Designing a small helical binder for FlgN

The target was FlgN from Desulfoluna, possibly a single domain of it; FlgN proteins are chaperones in bacterial flagellar assembly. Its site was a mostly helical surface mixing hydrophobic and charged side chains. Every structure and binding effect described here was inferred by computation, not observed.

Target sequence: MAAHSIIDLLEKKEALYTELLAIVDEESQSLSTIALDRLWAFTEEKSRLSVEIDALRDEILQLASARLGIQTGSVPMHLRELPRLFSEHEPMIARSVESIIFVKGKIRKIAESSVSFVENYLETVEEIIHMLTSSTSDTKIYGMDRHLMEPGGSLLIHGEA

Starting binder: MSEKEELEKAKEIIKLLKKLGKIRKKAKPLVEDEDNDSDELDQKYVKYGSQMIEVLQKIEEVQ

Folding the sequences together gives this model.
Amino acid sequence: MAAHSIIDLLEKKEALYTELLAIVDEESQSLSTIALDRLWAFTEEKSRLSVEIDALRDEILQLASARLGIQTGSVPMHLRELPRLFSEHEPMIARSVESIIFVKGKIRKIAESSVSFVENYLETVEEIIHMLTSSTSDTKIYGMDRHLMEPGGSLLIHGEA
Amino acid sequence: MSEKEELEKAKEIIKLLKKLGKIRKKAKPLVEDEDNDSDELDQKYVKYGSQMIEVLQKIEEVQ
Repeated sequence: MAAHSIIDLLEKKEALYTELLAIVDEESQSLSTIALDRLWAFTEEKSRLSVEIDALRDEILQLASARLGIQTGSVPMHLRELPRLFSEHEPMIARSVESIIFVKGKIRKIAESSVSFVENYLETVEEIIHMLTSSTSDTKIYGMDRHLMEPGGSLLIHGEA
Repeated sequence: MSEKEELEKAKEIIKLLKKLGKIRKKAKPLVEDEDNDSDELDQKYVKYGSQMIEVLQKIEEVQ
């Protein structure tokens, strides 16, 4: 039954994104303290998850296209459209769709936090370099960039809050 | 504790900081792009996030 199959596919997709969230969450909590071999093992798991998620996306798209009577891939398909499309099971499908969207939102929020952390980190480093180069004479530190090209602004990661 | 070792550490850290800045520049527009029901975009968020963390860890290891 197509609707039973769509429910199973969505539950599996939710599980895969939940696994992904756990990896991303651990990475972001550890930041610079995570061992490189552990990070690389997570990268392999994320690659596997990516392949499985892509396959589920294709299967879901095939079911949705068949329900609409169109060729697979002829129109974009959004997750929020699935409950209405499989309306005989709408409450179950809607719950799964909203859960998947919620988990994806958490992953995006962690990604935002990671970008912000790196942004603040780089600003702090630039501020330290500026202070150090101001005391040693204003030497141009710009090779290809105005960043940390010269040893006069020795990189010190101090004073991070 | 040689001066040559400290210079090589500084050069490596600068290289890693340049790399970190480049990855952050790629990541920022993606995380600001909302309401995209694309699994590919989610995989890119995760990819760049991991790359930034990896560079931060490498900087820590050099120090």

The binder had 63 residues, forming two helices joined by a loop. Each round made several swaps in the working design, the best binder so far, and compared the variant with it. Swaps always refer to the binder.

Round 1 combined Asp37→His, Gln43→Ser and Met52→Tyr. In the loop, Asp37 had touched target His78 and Leu79; in the second helix, Gln43 had met target Ser50, and Met52 target Ser114, Val115 and Val118. By the model's reckoning, the variant was a far weaker binder. It had no reliable placement, though a rigid ring may have fitted poorly where flexible methionine lay.

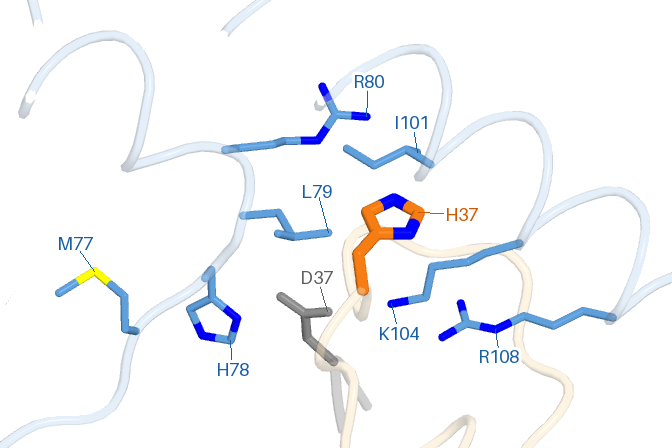
Asp37→His near target His78 and Leu79, with the old side chain gray, the new one orange and target residues blue. The close-ups each come from a single predicted structure, whose polar contacts are dashed; a bond that most other predictions lack is treated as absent in the text.

Round 2 tried Asn36→Trp, Lys58→Leu and Ile59→Leu. Asn36 had grazed target Arg108 and Ile59 target Tyr121, while Lys58 had no lasting partner. Predicted affinity came out behind the working design's. Of the new residues, only Leu59 made steady contact, with target Tyr121. The binder shifted and its Leu20 lost target Val118 and Tyr121, which may have outweighed the gains.

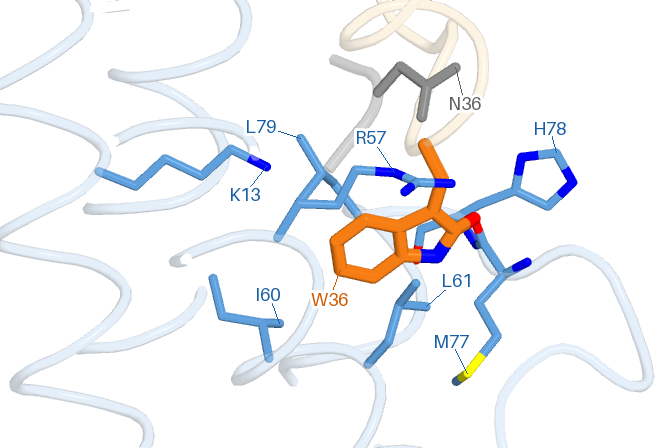
Asn36→Trp near target Arg57, Met77 and Leu79, with the old binder overlaid on the new pose.

Round 3 made Ile14→Leu, Asp42→Arg and Gln43→Glu. Ile14 had stayed clear of the target and Gln43 had touched its Ser50. Asp42 had hydrogen-bonded to target Tyr17 and formed salt bridges with target Lys104 and Arg108. The complex was likely far looser, and no dependable structure emerged. Putting a positive charge beside two others was a plausible cause.

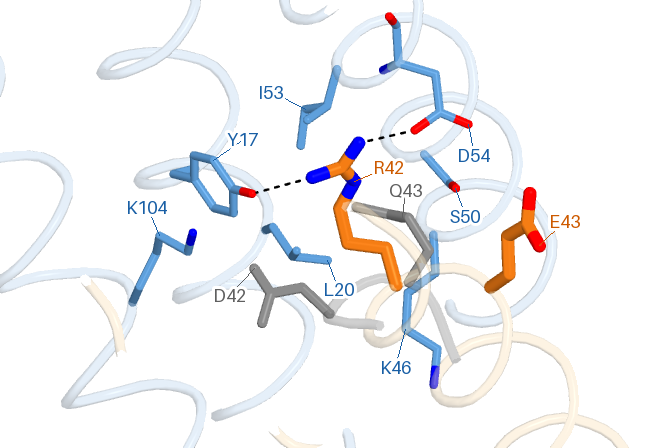
Asp42→Arg and Gln43→Glu near target Tyr17, Ser50 and Lys104.

Round 4 paired Ala27→Glu, at a first-helix residue that had brushed target Val115, with Asp37→Glu, beside target His78 and Leu79. The swaps probably left the binder holding far less tightly. Its position became uncertain, so no contacts could explain the result.

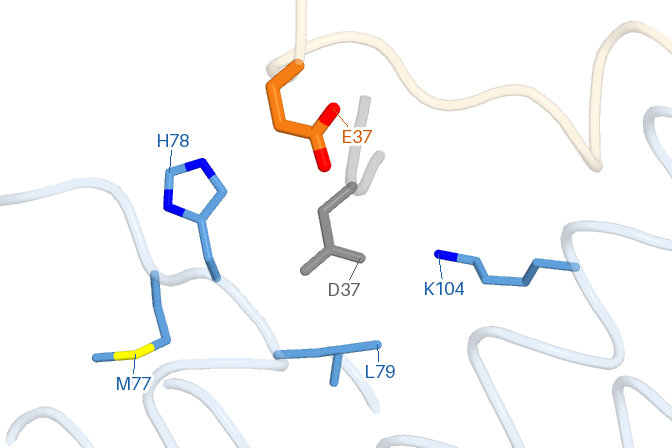
Asp37→Glu overlaid on the earlier pose, near target His78, Leu79 and Lys104.

Round 5 tested Arg24→Lys and Ser50→Gln. Arg24 had lain across target Val115 and Val118 and formed a salt bridge with target Glu119; Ser50 had hydrogen-bonded to target Glu27 and Lys46. The model rated the variant a far weaker binder and could not place it confidently. Lysine kept the charge but lacked arginine's broad, flat tip, and glutamine may have been too long for serine's space.

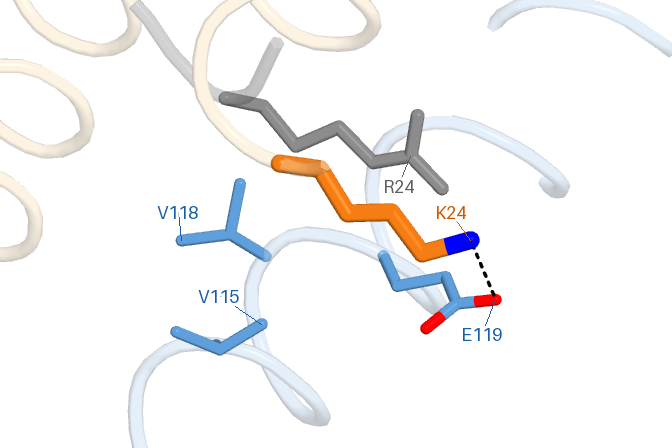
Arg24→Lys near target Val115, Val118 and Glu119.

Round 6 brought Arg24→Val, Met52→Leu and Gln63→Asp. Arg24 and Met52 had both covered target Val115 and Val118, and terminal Gln63 had skimmed target Ile157. Computed affinity fell behind. Val24 still touched target Val118 and Glu119 but could form no salt bridge, Leu52 reached only target Val118, and Asp63 had no partner. Thinner coverage of this patch probably contributed.

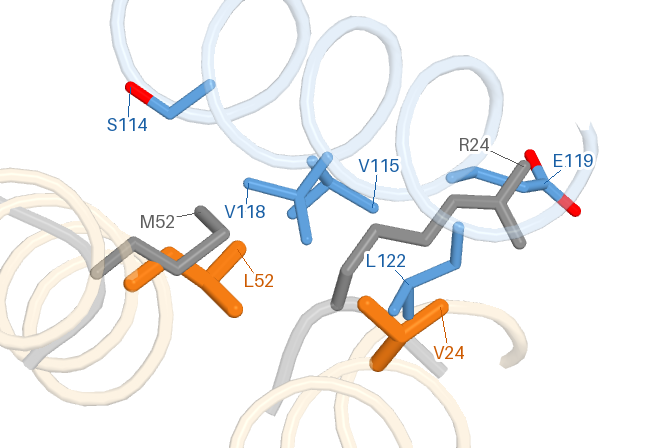
Arg24→Val and Met52→Leu near target Val115, Val118 and Glu119.

Round 7 combined Tyr45→Met, Ile53→Leu and Gln63→Met. Tyr45 had rested on target Arg108 and Ala111, Ile53 on target Glu27 and Leu31, and Gln63 faintly on target Ile157. The complex was likely far tighter, and this variant became the working design. Met45 kept tyrosine's partners, Met63 had none, and Leu53 added target Leu39, which binder Glu54 gave up. The backbone of binder Asp37 also hydrogen-bonded to target Lys104. Leucine may have fitted the hydrophobic patch better, but no swap was tested alone.

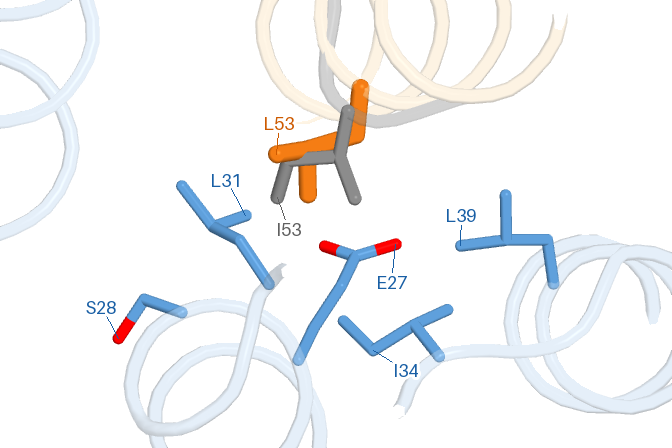
Ile53→Leu near target Glu27, Leu31 and Leu39.

Round 8 tried Lys25→Ile and Leu30→Gln in the first helix. Lys25 had made no steady contact, and Leu30 had bonded to target Arg108 through its backbone. The pair probably made binding far weaker, and no trustworthy pose resulted. The old contacts did not explain this; the binder's own fold may have suffered.

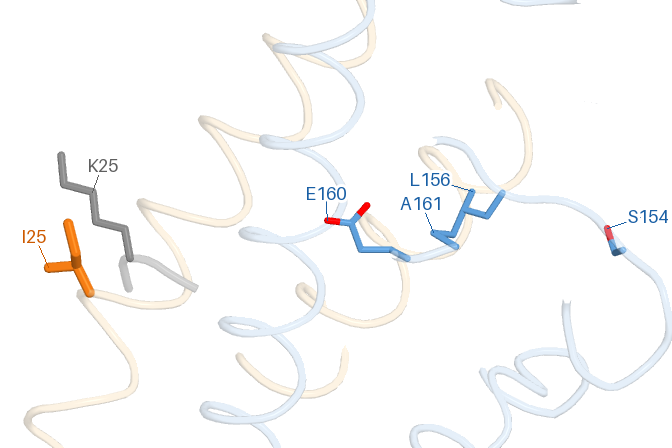
Lys25→Ile with target Ser154, Leu156 and Glu160.

Round 9 made Ile14→Val and Ile23→Leu, at first-helix positions with no steady target contact. By the model's reckoning, the variant was about as good a binder, and it was not kept. Neither new residue engaged the target, which probably made these conservative swaps tolerable.

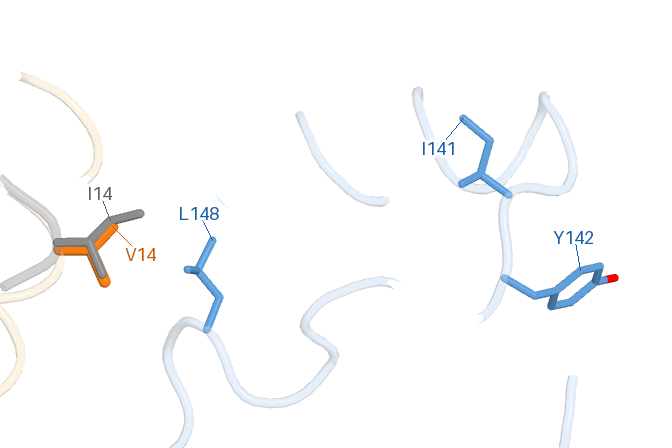
Ile14→Val with target Ile141, Tyr142 and Leu148.

Round 10 changed the start of the second helix with Asp39→Thr, Asp42→Ala and Gln43→Arg. Both aspartates had formed salt bridges with target Lys104, Asp39 also bonding to target Lys13 and Tyr17, and Gln43 had hydrogen-bonded to target Ser50. Predicted affinity came out far behind. In a different pose, Thr39 met target Asp54 and Arg57, Ala42 met target Ser50, and Arg43 made only glancing contact. Removing both acids probably released the binder from the lysines.

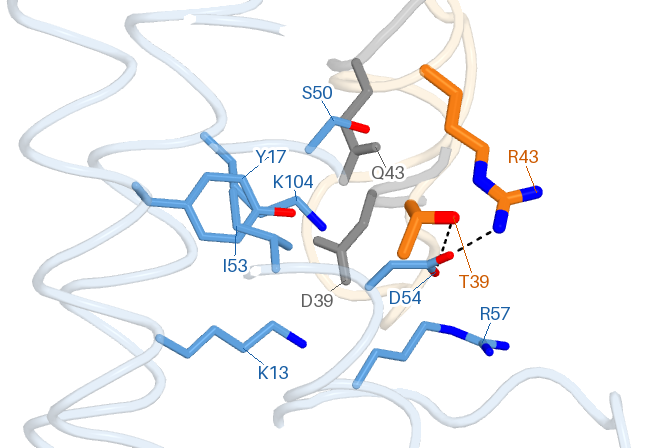
Asp39→Thr and Gln43→Arg near target Lys13, Ser50, Asp54 and Lys104.

Round 11 tested Leu20→Asp, Lys25→Gly and Asp37→Leu. Leu20 had nestled against target Val118, Tyr121 and Leu122, Lys25 had been free, and Asp37's backbone had bonded to target Lys104. The complex was likely far looser. The binder sat differently, with Leu37 against target Ile60, Leu61 and Met77 through Leu79, while Asp20 retained only target Leu122. A charge on that hydrophobic patch was probably costly, and glycine may have destabilized the helix.

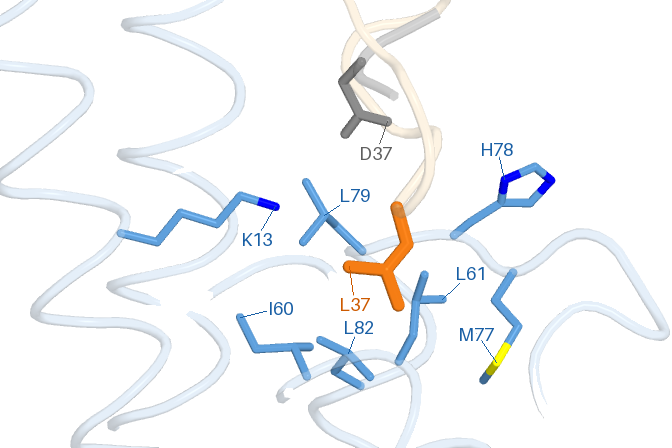
Asp37→Leu near target Ile60, Met77 and Leu79, with the old binder overlaid on the new pose.

Round 12 brought Val31→Ala, Asp37→Arg and Asp39→Glu. Val31 had touched target Ala111, Glu112 and Val115; Asp37 and Asp39 had both engaged target Lys104. The swaps probably weakened binding greatly, and no convincing placement was found. Lost packing, an arginine near basic residues or an overlong acid could each have contributed.

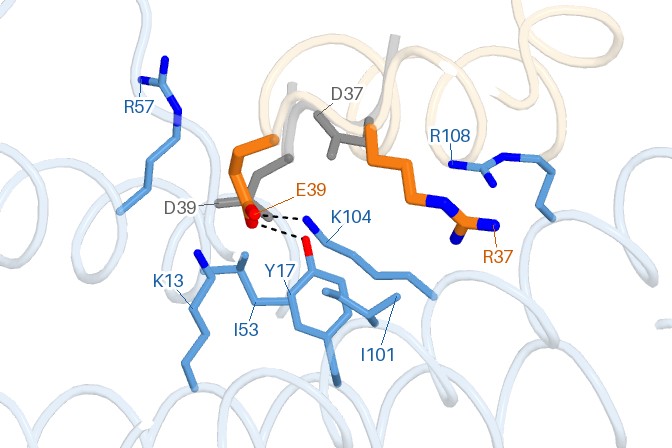
Asp39→Glu and Asp37→Arg near target Lys13, Tyr17, Lys104 and Arg108.

Round 13 paired Ile14→Val, away from the interface, with Asn36→Asp, where the backbone had bonded to target Arg108. The model judged the variant about as good a binder, so the working design stood. Asp36 formed a salt bridge with target Arg80, but binder Asp37 traded target Lys104 for His78 and Leu79. The loop seemed to exchange partners without net gain.

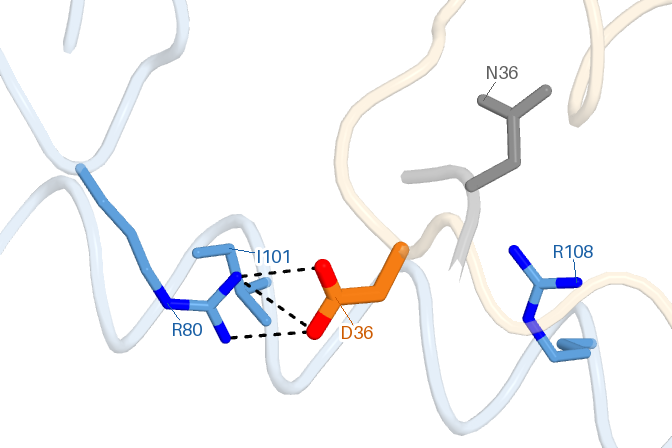
Asn36→Asp near target Arg80 and Arg108, with the old binder overlaid on the new pose.

Round 14 combined Gln43→Ser, Met52→Gln and Gln57→Lys. Gln43 had bonded to target Ser50, Met52 had covered target Ser114, Val115 and Val118, and Gln57 had leaned on target Leu36 and Leu39. Computed affinity fell far behind. In a new pose, Ser43 and Gln52 had no lasting partners and Lys57 touched target Trp40. Polar glutamine probably suited the two valines poorly.

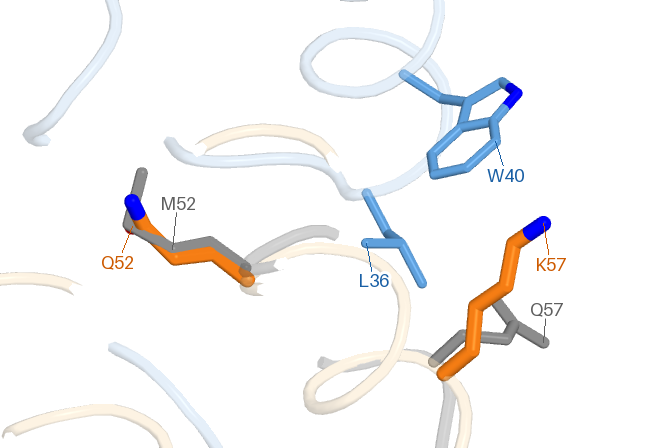
Gln57→Lys and Met52→Gln with target Leu36 and Trp40, the old binder overlaid on the new pose.

Round 15 tried Gly21→Glu and Met45→Arg. Gly21 had scarcely reached target Leu122, and Met45 had lain on target Arg108 and Ala111. The complex was likely tighter, and the variant became the working design. The pose shifted: Glu21 packed against target Leu122, binder Glu34 reached target Arg108, and binder Asp42 regained target Tyr17. Arg45 lay against target Arg108 despite their like charges. Replacing glycine may also have steadied the helix, though the swaps' effects could not be separated.

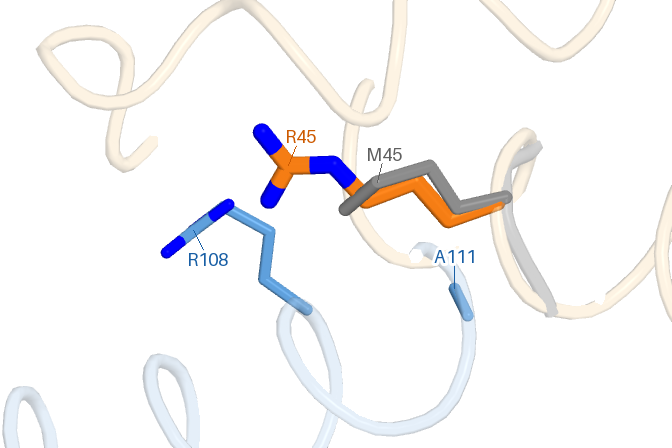
Met45→Arg near target Arg108 and Ala111.

Round 16 made Val31→Ile and Asp39→Gly. Val31 had contacted target Arg108, Ala111, Glu112 and Val115, and Asp39 had bonded to target Lys13, Tyr17 and Lys104. The pair probably left the binder gripping far less tightly. Although the pose shifted, Ile31 kept valine's partners, whereas Gly39 only grazed target Arg57. The missing aspartate was the likelier cause.

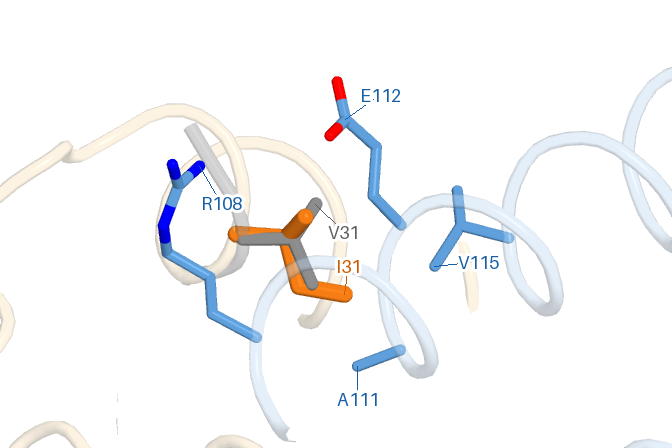
Val31→Ile near target Arg108, Ala111, Glu112 and Val115.

Round 17 tested Ser38→Ala and Glu54→Leu. Ser38 had brushed target Lys104, and Glu54 target Leu39 and Trp40. By the model's reckoning, the variant bound about equally well, and it was set aside. Leu54 settled onto both hydrophobic residues, but binder Asp39 lost packing with target Tyr17 and binder Gln43 with target Ser50, perhaps cancelling the gain.

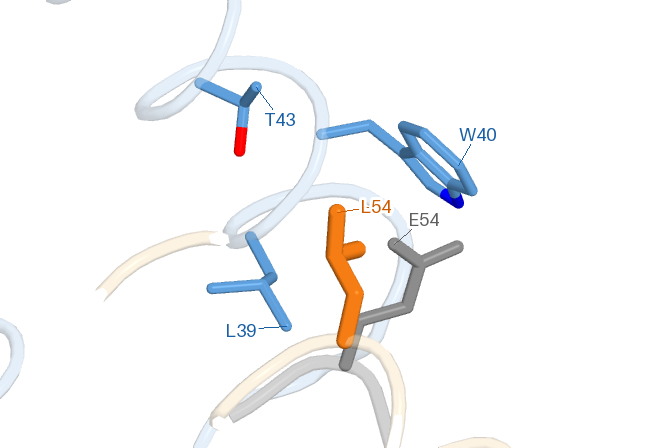
Glu54→Leu near target Leu39, Trp40 and Thr43.

Round 18 paired Val31→Leu, facing target Ala111, Glu112 and Val115, with Asp37→Ser, where aspartate now formed a salt bridge with target Arg80. Predicted affinity came out about even, and the working design stayed. Leu31 kept the same partners and Ser37 kept the backbone bond to target Lys104. Binder Asp35 took over target Arg80, probably compensating for the lost acid.

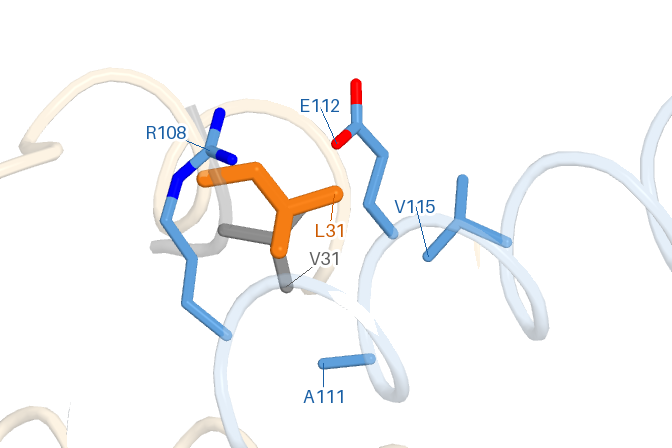
Val31→Leu near target Arg108, Ala111, Glu112 and Val115.

The best design came from round 15 and carried Gly21→Glu, Tyr45→Arg, Ile53→Leu and Gln63→Met relative to the start. It was predicted to bind far better than the starting binder, with a confidently modelled interface.

Final binder: MSEKEELEKAKEIIKLLKKLEKIRKKAKPLVEDEDNDSDELDQKRVKYGSQMLEVLQKIEEVM

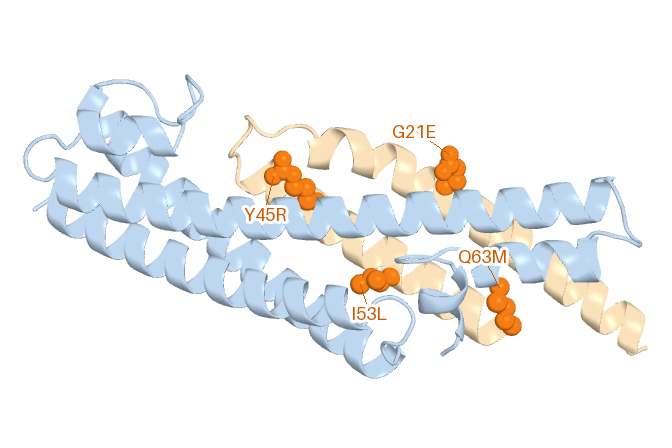
The final complex, with the target pale blue, the binder pale orange and side chains differing from the start as orange spheres.

Because swaps came in groups, lessons about single positions remained inferences. The predictions favored hydrophobic side chains at the center: binder Leu20 and Met52 over the target stretch from Val115 to Leu122, Leu53 against target Leu31 and Leu39, and valine or leucine at binder position 31. They also favored short acids at binder positions 39 and 42, facing target Lys13, Tyr17 and Lys104, and binder Arg24 opposite target Glu119. Every variant replacing one of those three charged residues, or binder Gln43 or Met52, was predicted to bind worse.

The predictions argued against polar or charged residues on the hydrophobic patch, and against losing or reversing the acidic pair's charge. Extra contacts from the loop or from binder position 54 brought no computed gain when others were lost in exchange.